Researcher: The binder, an antibody Fv, covers a mostly helical surface where hydrophobic side chains lie among charged ones. That surface belongs to a DUF2508 family protein from Ligilactobacillus saerimneri.

The target is: MTKAGEGTKKEPTAIGSNIKHLQEKYSTKIEDWELIAKAHKLAIDTFDEPRDEFEMKNNAVIVSRYKLALDKIVYYKRLLAEVTDE

The starting Fv is: VH: QVQLVQSGAEVKKPGASVKVSCKASGYTSDRYIDNWVRQATGQGLEWMGGMSELLGFTGYAQKFQGRVTMTTNTAISTAYMELSSLRSEDTAVYYCVRGPLYFDGDPLIMASDPWGQGTLVTVSS VL: QSVLTQPPSASGTPGQRVTISCSGSSSKIAKVPISWYQQLPGTAPKLLIYSNNKRPSGVPDRFSGSKSGTSASLAIGGLQSEDEADYYCAALFLGSGILWVFGGGTRLTVL

Folding the sequences together gives this model.
């Protein structure tokens, strides 16, 4: 079934020179999403009580983006660890 | 090192518009907030507006809403601020200012360095 | 009304310690970092303190910042004649958009 027991690796041809490229890409993504997360956390920390339903929905979008950013950080950290262990 | 170099001084009549350019050099990242700040002679710093594409935030000061337009041409690393319907009280030095979002391991420093050298705009009747 | 209030002037003699206050009128000031800028006569402002109490490379350690609640302070120890300048505190908010607020500035005279 799998290509010679490499079934969990998505990039068997990434051996050698491509590993450094992937490490840099994932590190950059982690840094970007960490900035996005902290910026949205700062916005959350300065929320006023919502005055109407539109403010409530806008606050919820910001919270959603914060949670997404946290998930993206975990995701790219896992990808970085995978290529670094090889 | 990032440097911000602004266009030269301008003399304008009331009712005209002015467009100040700000060219960034030595920069390789989109991790910043760009701002425009002005300072009339003998007065304090007055924020006009700012933006960060990476973070998805923008804003203009209420005082300038409707008169100020901030744009960029990323192909030549240049930002622009245009102020319309000029009045004598718009006489000031105009600064472009860039704040890195990540510095020496610290994210979101929320501080601005470097500043451009400033552009004097004189509005005389 | 300025969200950040500074005394309009301050003074000291060489070698002394001077502090410049920065008082926030909004409770949101407690939740965002404060920065400080030095503006020498005839020049663009320069970042002096970021993240409440951190110095960028090249700023002497006699400059220090602190923040408690909605109040921040810049302290200058070992005062020197070249410290004569205008000093501004600032806060940048990222709520529904960018808002950058400056204090009114403090003119420091070295006697």
């Amino acid at each position: 079934m799998t290509k010679a027991g490499e079934g969990t690796k998505k990039e068997p041809t990434a051996i050698g020179s491509n590993i450094k490229h992937l490490q840099e890409k994932y590190s950059t993504k982690i840094e970007d999403w960490e900035l996005i997360a902290k910026a949205h956390k700062l916005a959350i920390d300065t929320f006023d009580e919502p005055r109407d339903e539109f403010e409530m929905k806008n606050n919820a979008v910001i919270v959603s983006r914060y949670k997404l950013a946290l998930d993206k950080i975990v995701y790219y950290k896992r990808l970085l660890a995978e290529v670094t262990d090889e | 090192q990032v440097q911000l170099v602004q266009s030269g001084a301008e003399v304008k009549k009331p009712g005209a518009s002015v467009k100040v350019s700000c060219k960034a050099s030595g920069y390789t990242s989109d991790r910043y907030i760009d701002n425009w700040v002005r300072q009339a002679t003998g007065q304090g710093l007055e924020w006009m507006g700012g933006m960060s594409e990476l973070l998805g935030f923008t804003g203009y000061a209420q005082k300038f809403q409707g008169r100020v337009t901030m744009t960029t041409n990323t192909a030549i690393s240049t930002a622009y601020m245009e102020l319309s319907s000029l009045r004598s009280e718009d006489t000031a030095v105009y600064y472009c200012v860039r704040g890195p979002l990540y510095f020496d391991g610290d994210p979101l420093i929320m501080a601005s360095d470097p500043w451009g050298q400033g552009t004097l705009v004189t509005v005389s009747s | 009304q300025s969200v950040l209030t500074q005394p309009p002037s301050a003074s000291g003699t060489p070698g002394q310690r001077v502090t410049i206050s920065c008082s926030g009128s909004s409770s949101k000031i407690a939740k965002v970092p404060i920065s400080w800028y030095q503006q020498l006569p005839g020049t663009a402002p320069k970042l002096l303190i970021y993240s409440n109490n951190k110095r960028p490379s090249g700023v002497p350690d006699r400059f220090s910042g602190s923040k408690s609640g909605t109040s921040a302070s810049l302290a200058i120890g070992g005062l020197q004649s070249e410290d004569e300048a205008d000093y501004y505190c600032a806060a940048l908010f990222l709520g529904s958009g960018i808002l950058w607020v400056f204090g009114g500035g403090t003119r420091l005279t070295v006697l």

Modeller: Every structure and outcome here is computed by prediction, and none rests on a binding measurement. Numbering runs sequentially along each chain, not by an antibody scheme. Binder residues are marked heavy or light, and the rest are the target's. Each mutant is built on, and compared with, the best design so far, called the template.

Researcher: What does heavy R31->Y/light G95->I do?

Modeller: It is a large predicted loss. In the template, heavy R31 in CDR-H1 forms salt bridges with target E31 and D32, lies against L35 and hydrogen bonds to the T28 backbone, while light G95 in CDR-L3 grazes A43. The mutant cannot be placed reliably on the target. Removing a positive charge from that acidic patch is a plausible cause, but either swap could be responsible.

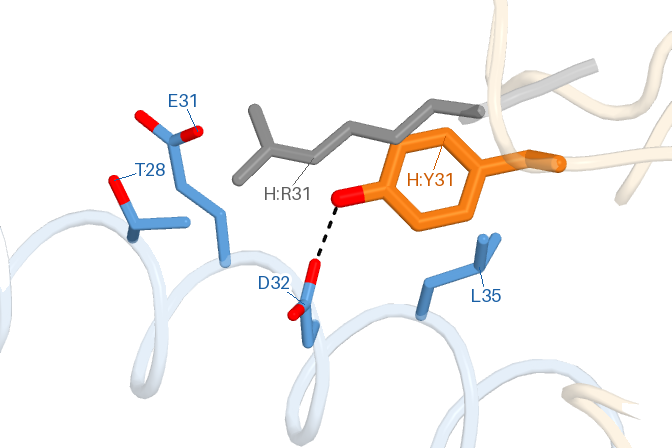
Heavy R31->Y beside target T28, E31, D32 and L35, with the old side chain gray, the new one orange and target residues blue. In every panel, a dashed line is a polar contact in that particular model; a bond that most other predictions lack is treated as absent in the text.

Researcher: How about heavy F57->M, in CDR-H2?

Modeller: That comes out ahead in the prediction and becomes the template. Both side chains rest against target H40, and elsewhere light S96 gains a hydrogen bond to N59. Flexible methionine may fit this spot more easily than a rigid ring while keeping it nonpolar.

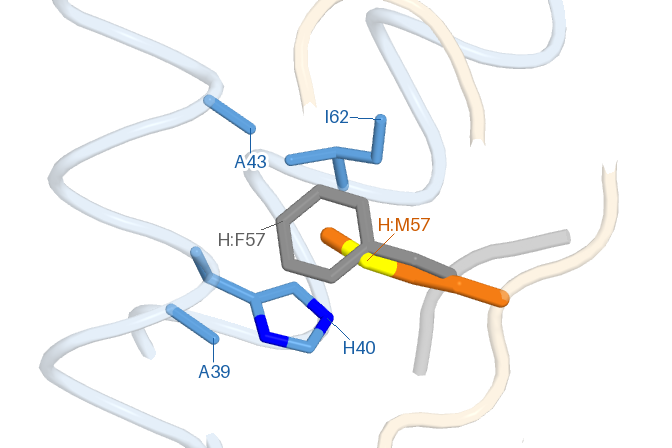
Heavy F57->M near target A39, H40, A43 and I62, with the old binder overlaid on the new pose.

Researcher: And heavy M57->H?

Modeller: It is a much poorer predicted binder, so methionine stays. Histidine hydrogen bonds to target H40 in place of the packing, and heavy L108 loses its contact with L35. A polar bond seems a poor substitute for nonpolar contact here.

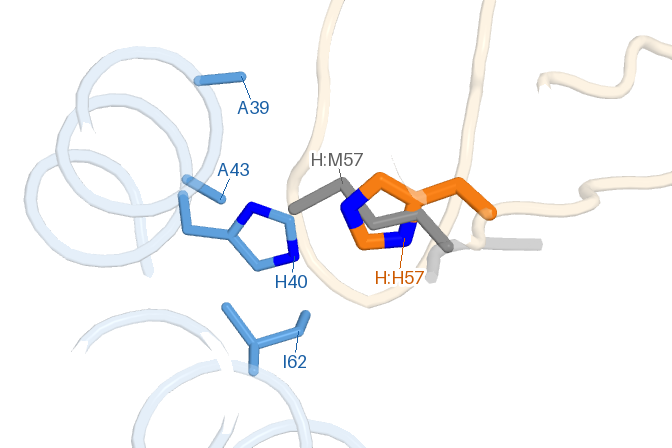
Heavy M57->H with target A39, H40, A43 and I62.

Researcher: What happens with heavy L54->F, in the same loop?

Modeller: A predicted gain, and it is carried forward. Leucine touches target D32 and I36; phenylalanine keeps both and reaches L35. Heavy G56 also gains a backbone hydrogen bond to R65, although heavy L108 loses contact with L35 and A39. The larger ring probably covers the helix's hydrophobic face more fully.

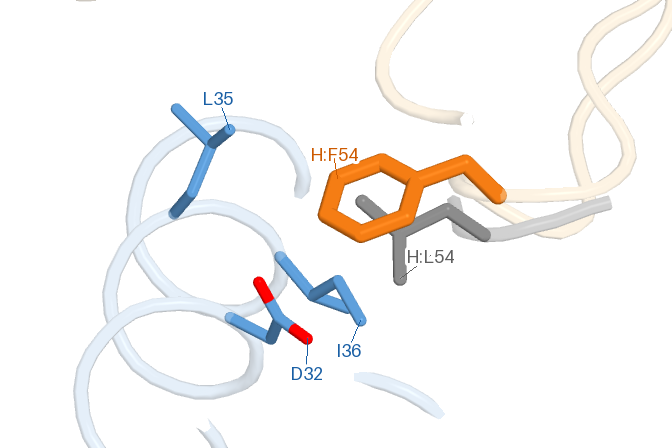
Heavy L54->F against target D32, L35 and I36.

Researcher: What about heavy G105->A, in CDR-H3?

Modeller: The prediction is essentially unchanged, and the template stays. Glycine only brushes target K38 and alanine makes no lasting contact, so the added methyl appears to have nothing to do.

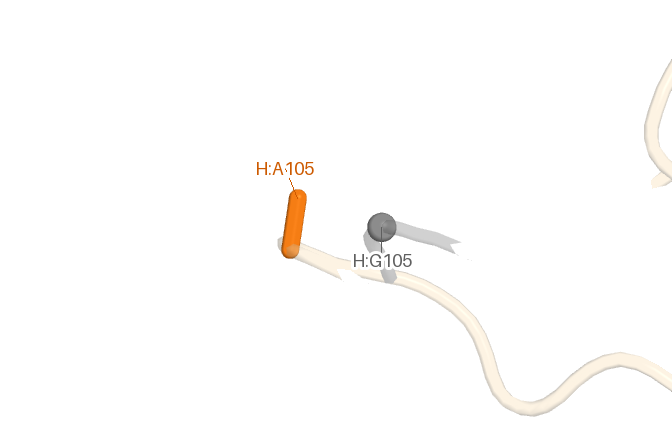
Heavy G105->A, with no target residue near enough to draw.

Researcher: How does heavy Y102->F/heavy F103->K fare?

Modeller: It comes out behind in the prediction. Heavy F103 lies against target L35 and K38, whereas the lysine finds no stable partner. The new heavy F102 takes over those contacts, where tyrosine has no steady ones, and light K28 loses its packing against T46. Lysine may be repelled by target K38, though the two swaps are not separated.

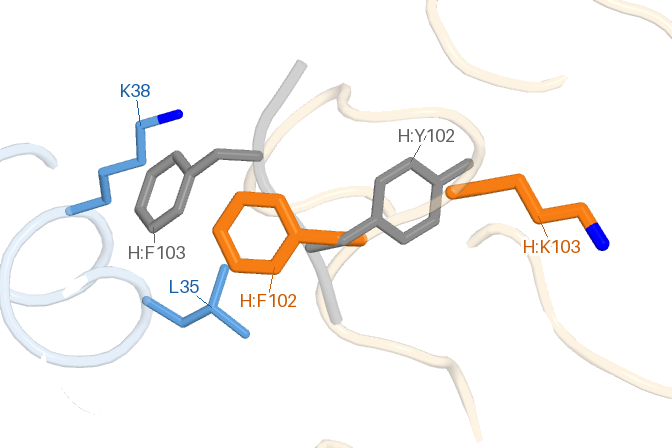
Heavy Y102->F/heavy F103->K near target L35 and K38, with the old binder overlaid on the new pose.

Researcher: And heavy D34->N/heavy F103->N?

Modeller: That is level with the template in the prediction and is not kept. Heavy position 34, in CDR-H1, has no steady target contact either way. Heavy N103 still touches L35 and K38 and adds a hydrogen bond to K38, while heavy L108 picks up A39. A ring at heavy 103 therefore looks dispensable, at least in this pairing.

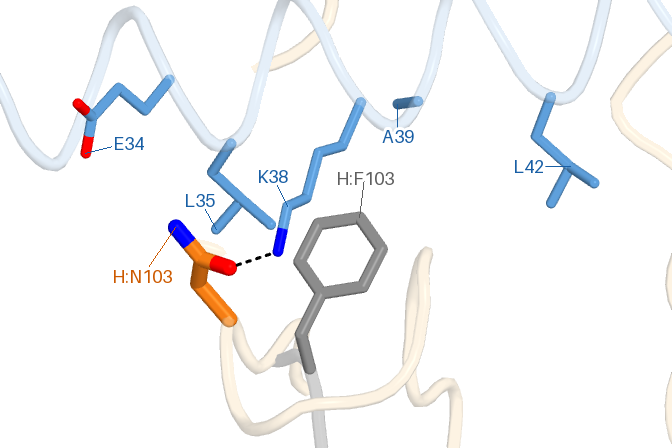
Heavy F103->N with target E34, L35, K38, A39 and L42.

Researcher: What comes of light K28->Y/light L94->Q?

Modeller: A predicted loss. Light K28 in CDR-L1 rests on target T46 and forms a salt bridge with D48; tyrosine holds neither contact. Light L94 in CDR-L3 covers A39 and A43, while glutamine merely skims T46. Heavy L108 gains contact with A39. Both the charge pair and the nonpolar cover over the alanines plausibly matter, but their shares are unknown.

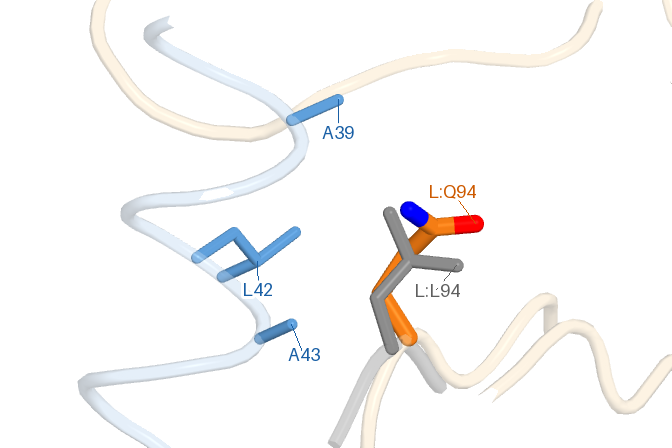
Light L94->Q near target A39, L42 and A43.

Researcher: What does heavy D106->Y do?

Modeller: Predicted binding hardly moves, so the template stands. Neither residue at this CDR-H3 position engages the target steadily. The backbone hydrogen bond to target R65 simply shifts from heavy G56 to heavy L55.

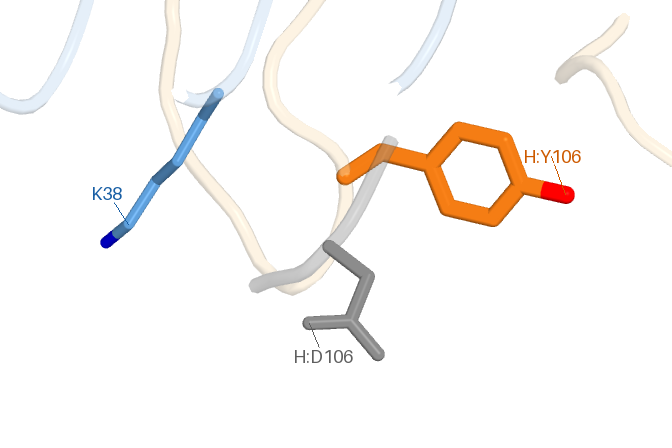
Heavy D106->Y near target K38.

Researcher: And light S96->G, in CDR-L3?

Modeller: It is a predicted tie, and serine stays. Its hydrogen bond to target N59 gives way to faint glycine contacts with F47, N58, N59 and I62. The bond to R65 again moves from heavy G56 to heavy L55.

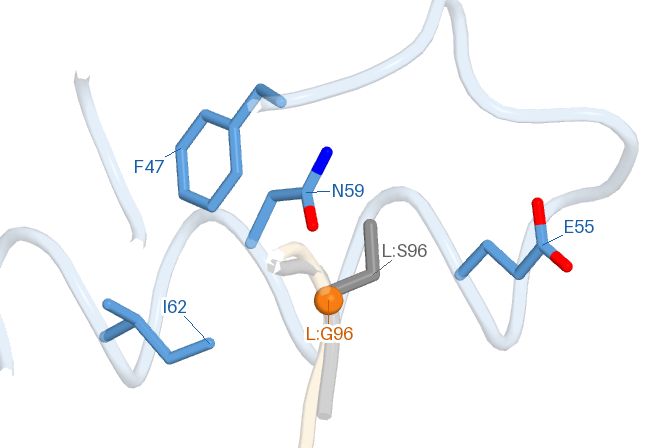
Light S96->G with target F47, E55, N59 and I62.

Researcher: What about light S96->A?

Modeller: This mutant is a poorer predicted binder. Alanine also gives up the hydrogen bond and only grazes target N58, N59 and I62. Since glycine is tolerated, the missing bond alone cannot explain the loss. Glycine's flexibility might compensate, but the contacts do not settle it.

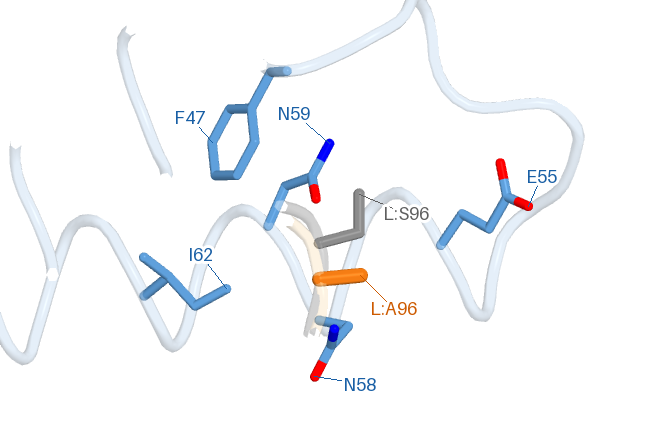
Light S96->A with target F47, E55, N58, N59 and I62.

Researcher: How does heavy G56->F, in CDR-H2, compare?

Modeller: It comes out even in the prediction and is not adopted. The backbone hydrogen bond to target R65 persists, and the ring adds packing against that arginine to no evident benefit.

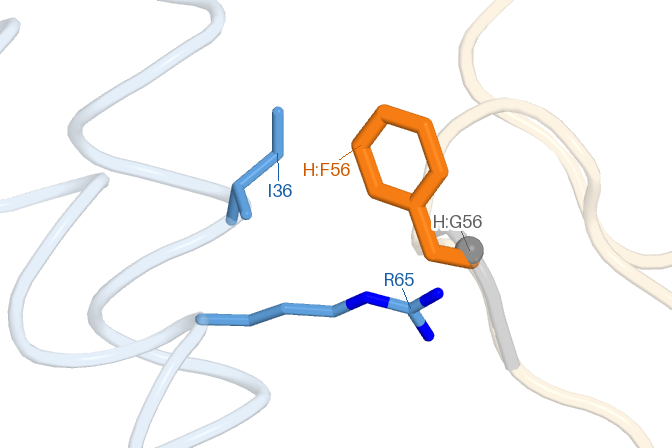
Heavy G56->F beside target I36 and R65.

Researcher: And heavy G56->K?

Modeller: Again there is no clear predicted change, and glycine remains. Lysine lies along target R65 without the backbone bond. This position seems to accept very different side chains.

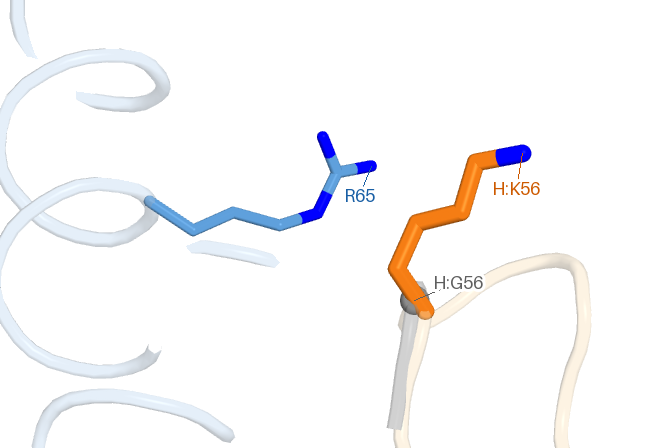
Heavy G56->K beside target R65.

Researcher: What happens with heavy L55->S?

Modeller: It falls far behind in the prediction. Leucine sits on target I36 and A39, with a backbone hydrogen bond to H40. Serine scarcely reaches I36 and H40, and light K28 loses its packing against T46. A small polar side chain probably leaves this hydrophobic patch uncovered.

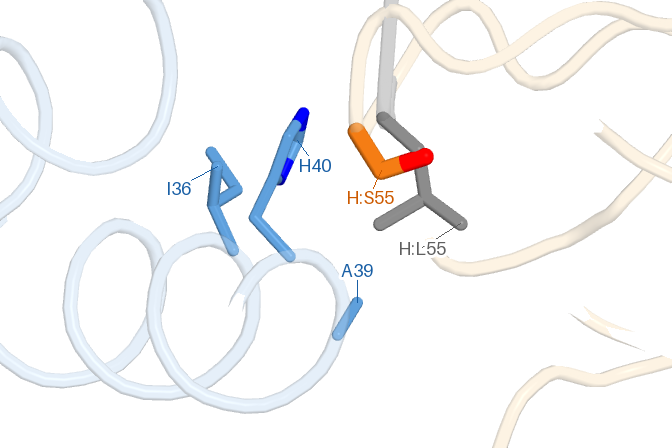
Heavy L55->S with target I36, A39 and H40.

Researcher: How about heavy M57->T?

Modeller: The predicted loss is large. Methionine's packing against target H40 dwindles to glancing contacts with H40 and I62, and heavy G56 loses its bond to R65. Short, branched threonine probably lacks the reach. Taken with phenylalanine and histidine, this suggests the position wants nonpolar bulk, preferably flexible.

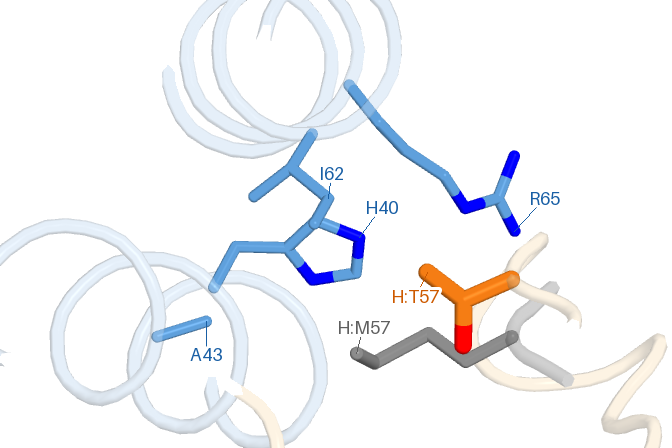
Heavy M57->T with target H40, A43, I62 and R65.

Researcher: And light G97->Y/light L99->G, in CDR-L3?

Modeller: It is a better predicted binder and becomes the template. Light G97 just brushes target I62, whereas tyrosine lies against E55. Light position 99 has no steady target contact before or after. The added ring contact may help, but so might a change in loop shape from the new glycine, so neither swap can take sole credit.

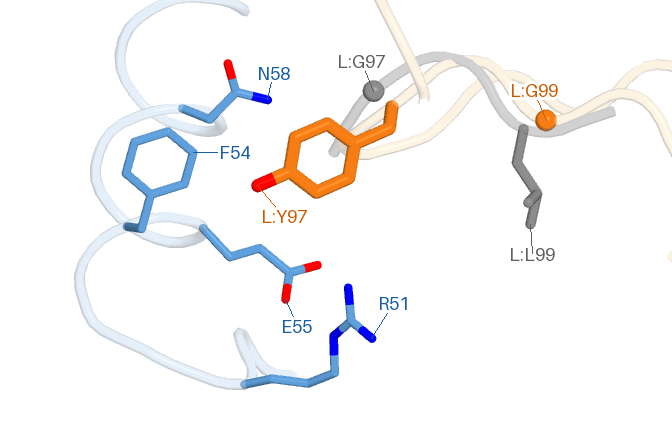
Light G97->Y/light L99->G near target R51, F54, E55 and N58.

Researcher: Which design is best overall?

Modeller: The one carrying heavy L54->F/heavy F57->M/light G97->Y/light L99->G. It is a far better predicted binder than the start, and its interface is modelled with confidence.

Its sequence is: VH: QVQLVQSGAEVKKPGASVKVSCKASGYTSDRYIDNWVRQATGQGLEWMGGMSEFLGMTGYAQKFQGRVTMTTNTAISTAYMELSSLRSEDTAVYYCVRGPLYFDGDPLIMASDPWGQGTLVTVSS VL: QSVLTQPPSASGTPGQRVTISCSGSSSKIAKVPISWYQQLPGTAPKLLIYSNNKRPSGVPDRFSGSKSGTSASLAIGGLQSEDEADYYCAALFLGSYIGWVFGGGTRLTVL

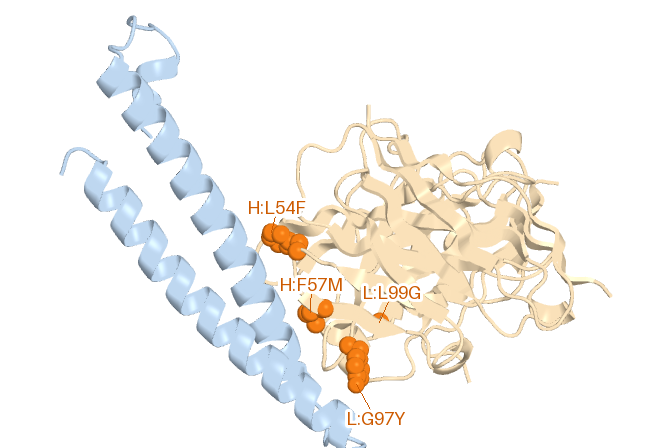
The whole final complex, with the target pale blue, the binder pale orange and side chains that differ from the start as orange spheres.

Researcher: What does this target want from a binder?

Modeller: The predictions favor substantial nonpolar side chains over target L35, I36, A39 and A43, supplied by heavy F54, heavy L55, heavy L108 and light L94. They favor methionine at heavy 57, which meets H40 in earlier templates, although it is not among the final model's main contacts.

Around that patch, they appear to favor complementary charges: heavy R31 against E31 and D32, and light K28 against D48. The evidence for those two, and for light L94, comes only from paired swaps. In CDR-L3 they favor light Y97 against E55 together with light G99, and serine over alanine at light 96, where it ends up hydrogen bonding to E55, N59 and, through a backbone bond, N58.

The swaps at heavy 56, 105 and 106 make little difference. What the predictions disfavor is a small or polar side chain at heavy 55 or 57, probably the removal of either flanking positive charge, and possibly a lysine facing target K38.